# Swapping residues in a minibinder against a Cytophaga DUF4272 protein

The target is a DUF4272 domain-containing protein from Cytophaga.

Target sequence, possibly a single domain: MTALERKEQTETFLKTLGIPVQDELPVIEEESDVHIRTVQEITARIMILTYLNCLVTQEELQPIILEYLQTHGLWAKVSPNEKRLFEKTSFTDEEKDLIAMRAECIWVLLWSINKVERLTLPTREVNVDELFPLLPPFLDDPFDYIKDASLRTATEILNEADFIFRLNWAMSKTPVEGLNAHIAFERYFTVNWITSVRMEWEDQPV

Starting binder sequence: MTEKEEILKILAELLAKNPGDEDDPYVLAFIEYAADKAKDDPDLRERIVDVMDEYGAKNPRYLELFEEAIRR

Folding the sequences together gives this model.
Amino acid sequence: MTALERKEQTETFLKTLGIPVQDELPVIEEESDVHIRTVQEITARIMILTYLNCLVTQEELQPIILEYLQTHGLWAKVSPNEKRLFEKTSFTDEEKDLIAMRAECIWVLLWSINKVERLTLPTREVNVDELFPLLPPFLDDPFDYIKDASLRTATEILNEADFIFRLNWAMSKTPVEGLNAHIAFERYFTVNWITSVRMEWEDQPV
Amino acid sequence: MTEKEEILKILAELLAKNPGDEDDPYVLAFIEYAADKAKDDPDLRERIVDVMDEYGAKNPRYLELFEEAIRR
């Protein structure tokens, strides 16, 4: 499937849903040119986001979480902003809400390694009870989890990347009834990292 | 602080804060983590039970989960 065919497929689907289409938006990257993150990179990102989510709920776990991240080679992969958050002992309600929304990123990351079968339309927040059993083993060696996981095909990942690119654009211009713009943004943010459109998880602080 | 002392301190703090009216997945996951560490360590197991007894009147389910995870 070419990037143009993928764009046309997404635009057709959006039209069936009554969602505005901007046909001047570019195609996304071709399958032959895309660099998709490995299962190892994706699992590391799942773990970092999971432990940050854990920390803002159960702040008492901070020292064992920090030790785990450092001893399992994850700390080097934590963004500067995330390092600042991991080193805090308390969080504002705003910080807790922002970190809670990263569960939507975890869901997309799990989908990209075939732990989640389908990404439905971005209507409702991730069900935490469904999320937790799909995560790497808590504070334990992820080796078997990584070994048993498989990367979703480039075709499937790019189909989602094209869809969420065009959907997120539409939702940035006008609300779409029944869809959650924050979820759509988190998915767009995540898939851009999965496909290396964005090289680092977050921008470096100045 | 040793890994065992850290586990016991964190467990005491979690149980004091979460009296067990709620099934918080991270608290449950930490209890399973503690059980895994205690499977071949009778001293740690006994000390974890002592911590749970101190707080467990509020939720005996946590002690039951710990004991079940040990037996597995």

Every structure and every effect on binding described here is a computed prediction, not a measurement.

## Trial 1: Y33F

Compared with the starting design, our first reference, Y33F is predicted to bind about equally well. Binder Y33, in helix 2, rests against target I64 and L139, and phenylalanine keeps those contacts. These greasy partners seem to need the ring but not its hydroxyl. The reference stays.

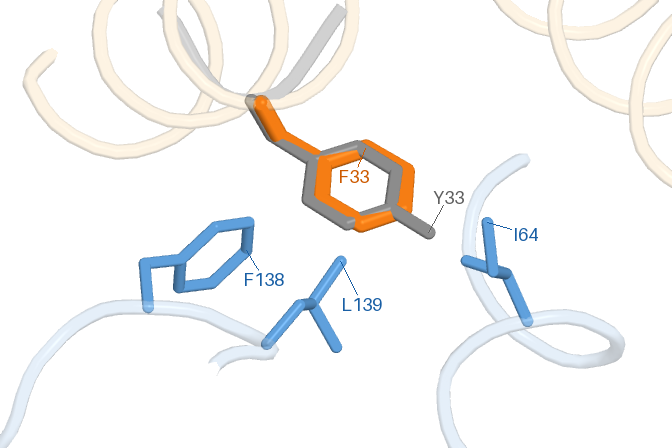
Y33F beside target I64, F138 and L139, with the old side chain gray, the new one orange and target residues blue. Each close-up shows one of several predicted models, with close polar atoms joined by dashes; a bond that most other predictions lack is treated as absent in the text.

## Trial 2: I10M and F30Y

The variant with I10M and F30Y, modelled with the target, is seemingly a far weaker binder. In the reference, I10 in helix 1 touches target I64, while F30 in helix 2 lies against target L61 and F138. The variant finds no reliable binding position, so its contacts cannot be read. Methionine is more flexible than isoleucine, and tyrosine brings a polar hydroxyl to a hydrophobic patch. Either could be responsible, and both are dropped.

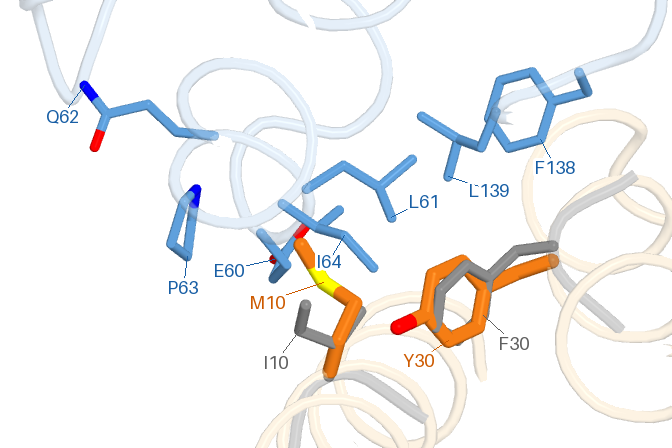
I10M and F30Y laid onto the reference's pose, near target residues including L61, I64, F138 and L139.

## Trial 3: D36R

Predicted binding improves with D36R. The binder's aspartate, in helix 2, has no lasting contact with the target. Arginine reaches target D140, lying against it and forming a salt bridge, and also hydrogen-bonds to the backbone of target F138. A long, positive side chain probably suits this acidic loop better than a short, negative one. This variant becomes the reference.

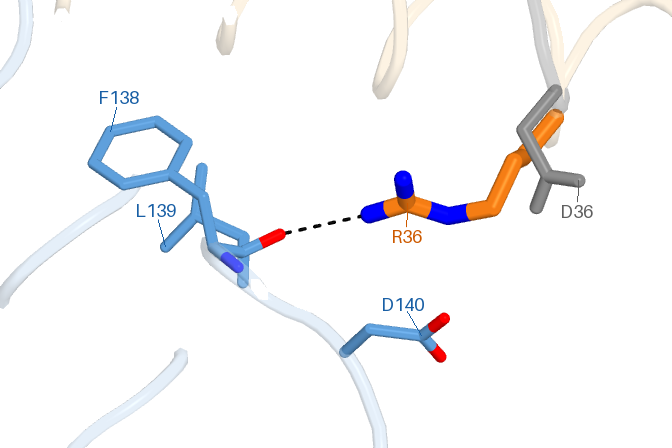
D36R with target F138, L139 and D140.

## Trial 4: K17Y and V27Y

With K17Y and V27Y, the predicted binding outlook is strongly negative. Binder K17, in helix 1, hydrogen-bonds to target Q58 and the backbone of target T57, and forms a salt bridge with target E60. Tyrosine there loses all of this. In helix 2, V27 simply touches target Q58, whereas Y27 presses against and hydrogen-bonds to both Q58 and E60.

Binder Y26 also gains contacts, but binder E13 and L14 lose their packing. New hydrogen bonds evidently do not guarantee a better design. The lost lysine and the bulk at position 27 are both plausible causes, and neither swap is kept.

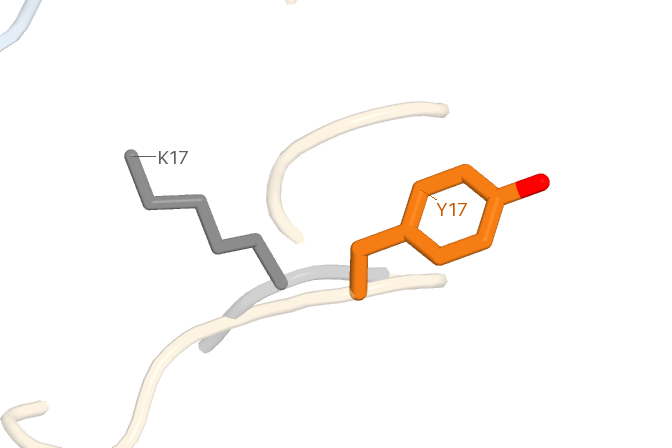
K17Y, with the old binder laid onto the new pose and no target residue near enough to draw.

## Trial 5: E13A and A29G

Together, E13A and A29G appear beneficial to predicted binding. Position 13, in helix 1, touches target E60 before and after, but alanine removes a negative charge beside that glutamate. In helix 2, A29 contacts target F132 and F138, while glycine only grazes F138. Binder Y26 now reaches that same ring.

Less charge repulsion and more room for the target's aromatic rings are both reasonable explanations, but the pair cannot be separated. Both swaps join D36R in the new reference.

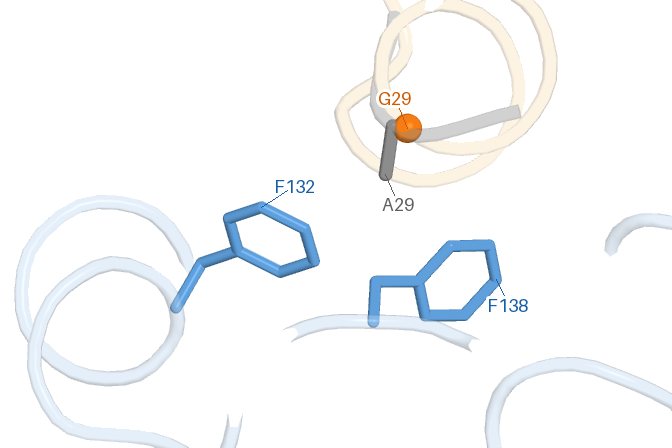
A29G with target F132 and F138.

## Trial 6: E6Q and Y26F

Against the reference, E6Q with Y26F is predicted to bind worse. Binder E6, in helix 1, leans on target P63 and I64, close to the like-charged E67. Glutamine removes that repulsion but only brushes these residues.

Binder Y26, in helix 2, hydrogen-bonds to target N53 and packs against N53, C54, F132 and F138. Phenylalanine loses N53, keeps the others and picks up target T50 and V128. The missing hydrogen bond may matter, though so may the looser contact at position 6. The reference stays.

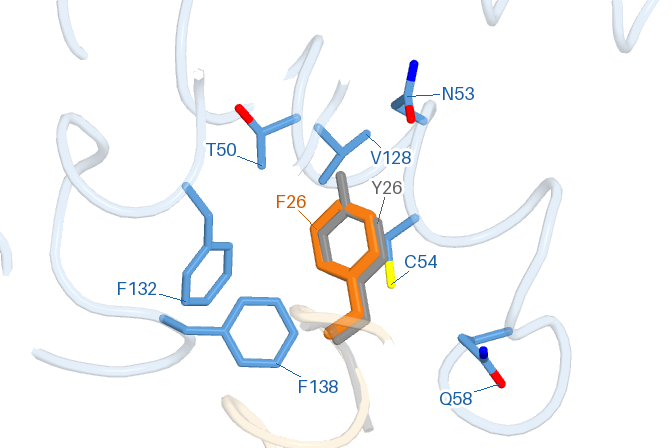
Y26F among target T50, N53, C54, V128, F132 and F138.

## Trial 7: P25V and R47L

The modelled variant with P25V and R47L is seemingly no different as a binder. Early in helix 2, P25 sits against target V128 and F132. Valine, also compact and nonpolar, keeps these and adds target D129. Position 47, in helix 3, makes no steady contact with either side chain. Binder F30 gains contact with target F138 while binder E6 and L14 lose some packing. Neither swap is kept.

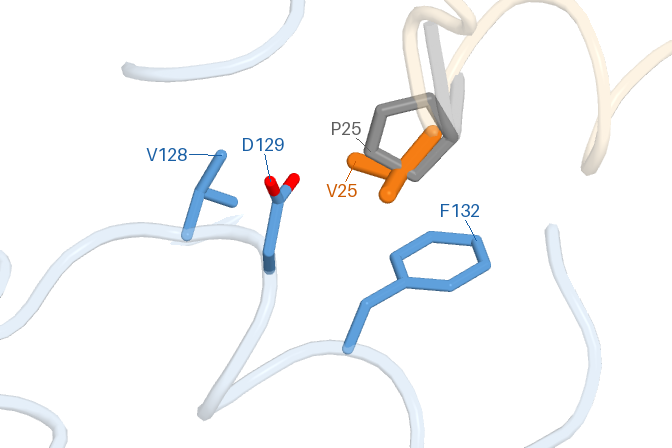
P25V with target V128, D129 and F132.

## Trial 8: L14E

Predicted binding worsens sharply with L14E. Binder L14, in helix 1, nestles against target Q58, E60 and L61, and with glutamate the complex has no dependable arrangement. The swap probably costs twice: it removes hydrophobic packing on target L61 and puts a negative charge beside target E60. Leucine stays.

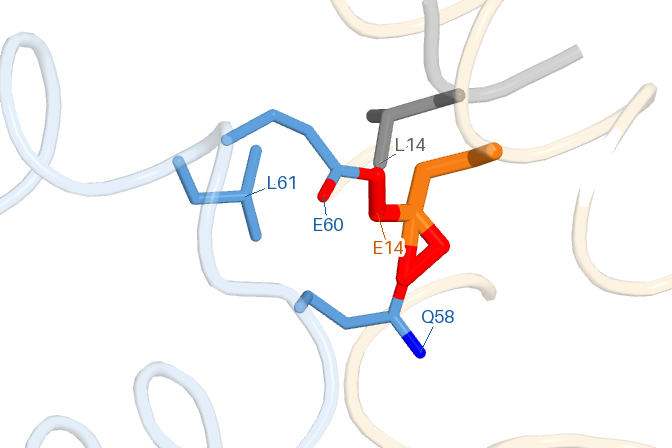
L14E with target Q58, E60 and L61.

## Trial 9: Y26F and Y62F

For Y26F with Y62F, the predicted binding outlook is negative. Binder F26 again gives up the hydrogen bond to target N53, while contacting target T50, C54, F132 and F138. Position 62, in helix 4, has no stable target contact before or after.

Y26F is never tested alone, but both variants carrying it fare worse, which suggests that its missing hydroxyl matters. Compare binder Y33, whose hydroxyl has no such partner and seems dispensable. The reference is unchanged.

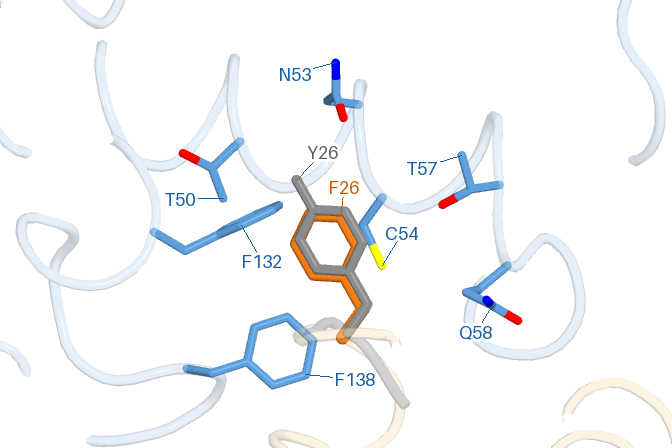
Y26F near target T50, N53, C54, F132 and F138.

## Trial 10: P25V

On its own, P25V appears inconsequential for predicted binding. Valine again adds target D129 to proline's contacts with V128 and F132, while binder E6 slips off target I64. Either small nonpolar residue seems adequate here, and proline stays.

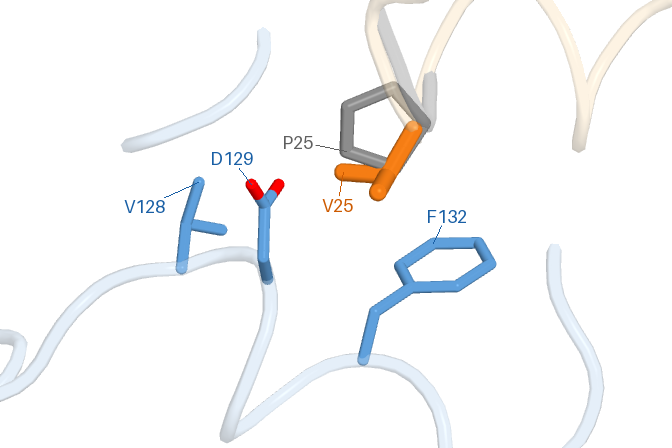
P25V beside target V128, D129 and F132.

## Trial 11: D23K

Set against the reference, D23K is computed to be about equivalent. Binder D23, in the loop before helix 2, has no steady target contact. Lysine just skims target D129, and binder I10 gains contact with target E60. Unlike binder R36, this positive charge forms no salt bridge, which may explain its lack of effect. It is not kept.

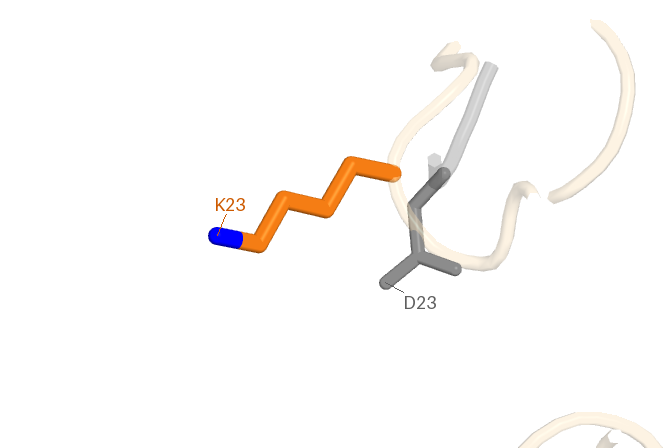
D23K, with no target residue close enough to draw.

## Trial 12: P25V and L65V

Modelled in the complex, the variant with P25V and L65V seems neither stronger nor weaker as a binder. Binder V25 once more adds target D129, and position 65, in helix 4, stays out of the interface. Binder F30 gains packing on target I64 and F138, while binder E6 and L14 lose some of theirs. These shifts bring no clear net gain, so the reference stays.

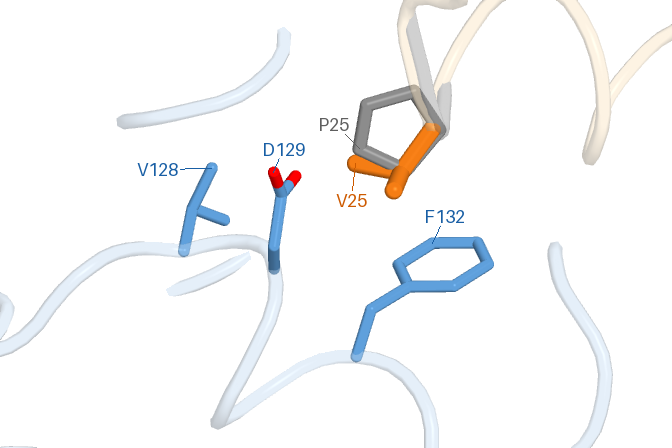
P25V against target V128, D129 and F132.

## Trial 13: N59Q

Predicted binding holds with N59Q. This binder loop position makes no sustained target contact as either amide, so a slightly longer side chain presumably has little to affect. Asparagine stays.

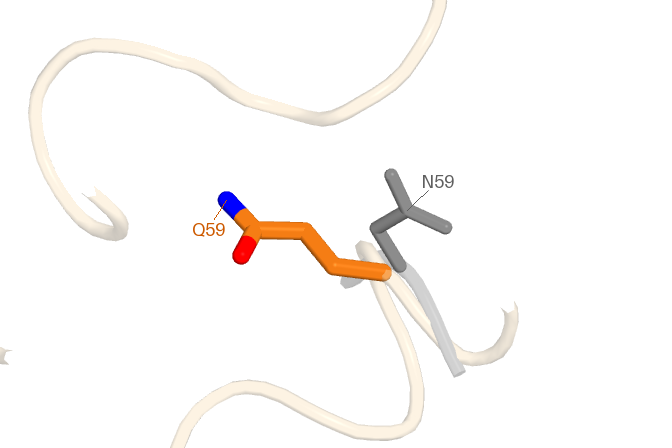
N59Q, with no target residue within drawing range.

## Trial 14: F30L

The predicted binding outlook for F30L is strongly negative. Binder F30 rests on target L61 in the reference, and with leucine no convincing binding position emerges. Since leucine is also hydrophobic, greasiness alone seems insufficient. The variant containing F30Y also fares badly, consistent with a need for phenylalanine's size, flat shape and nonpolar tip, although that trial includes another swap. Phenylalanine stays.

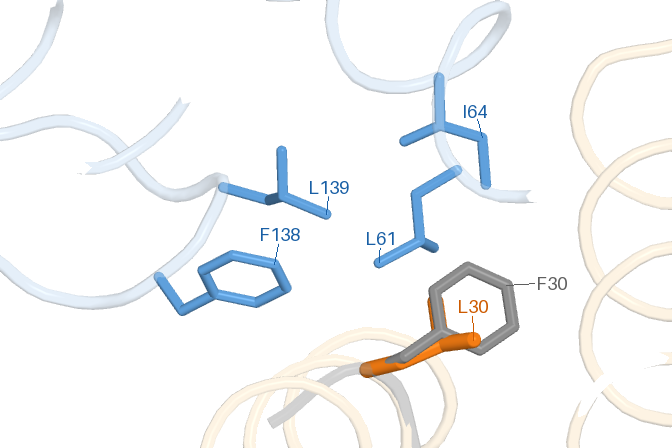
F30L with target L61, I64, F138 and L139.

## Trial 15: E3D

E3D appears to make little difference to predicted binding. Binder E3, at the start of helix 1, has no regular target contact, while aspartate lies near the like-charged target E67. Any repulsion at this edge seems minor. The swap is not kept.

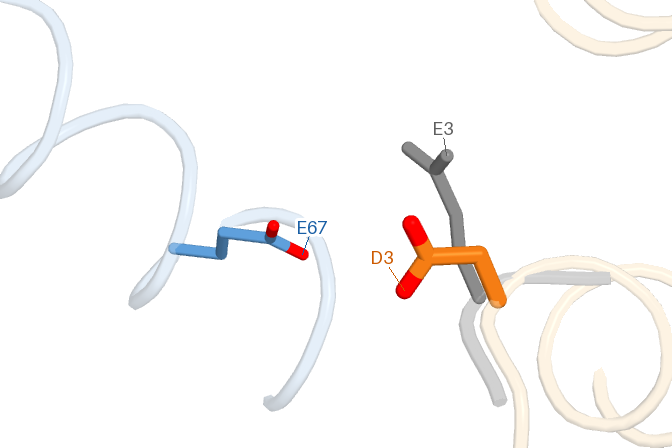
E3D with target E67.

## Trial 16: Y33F

Against the current reference, Y33F is again predicted to be about equivalent. Both rings lie against target I64 and L139, so the hydroxyl still seems optional. Tyrosine stays.

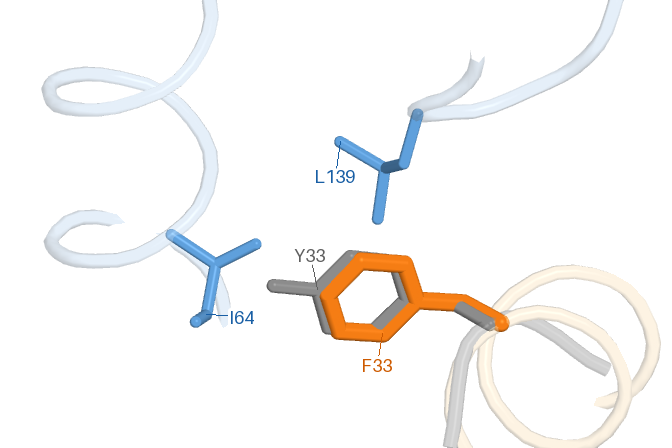
Y33F with target I64 and L139.

## What this target wants from a binder

The best design is the reference from trial 5, carrying E13A, A29G and D36R. It is predicted to bind far better than the start, with a confidently modelled interface.

Final binder sequence: MTEKEEILKILAALLAKNPGDEDDPYVLGFIEYAARKAKDDPDLRERIVDVMDEYGAKNPRYLELFEEAIRR

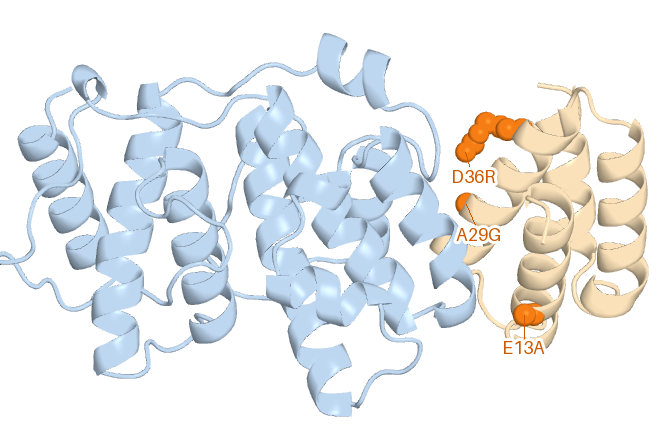
The whole final complex, with the target pale blue, the binder pale orange and side chains that differ from the start as orange spheres.

The predictions favor hydrophobic packing from binder helices 1 and 2: leucine at 14 and phenylalanine at 30 against target L61, and either tyrosine or phenylalanine at 33 against target I64 and L139. Binder I10 and V27 are best retained, though each is only changed alongside another residue.

Around this core, they favor polar groups with definite partners: arginine at 36 for target D140 and the F138 backbone, and, on evidence from paired swaps, lysine at 17 for target T57, Q58 and E60 and tyrosine at 26 for target N53. Alanine at 13 and glycine at 29 are favored as a pair, and position 25 accepts proline or valine.

The predictions argue against an acid at binder position 14, leucine at 30, tyrosines at 17 and 27 together, and probably losing the hydroxyl at 26. Swaps at the periphery, such as those at 3, 23 and 59, offer little predicted gain.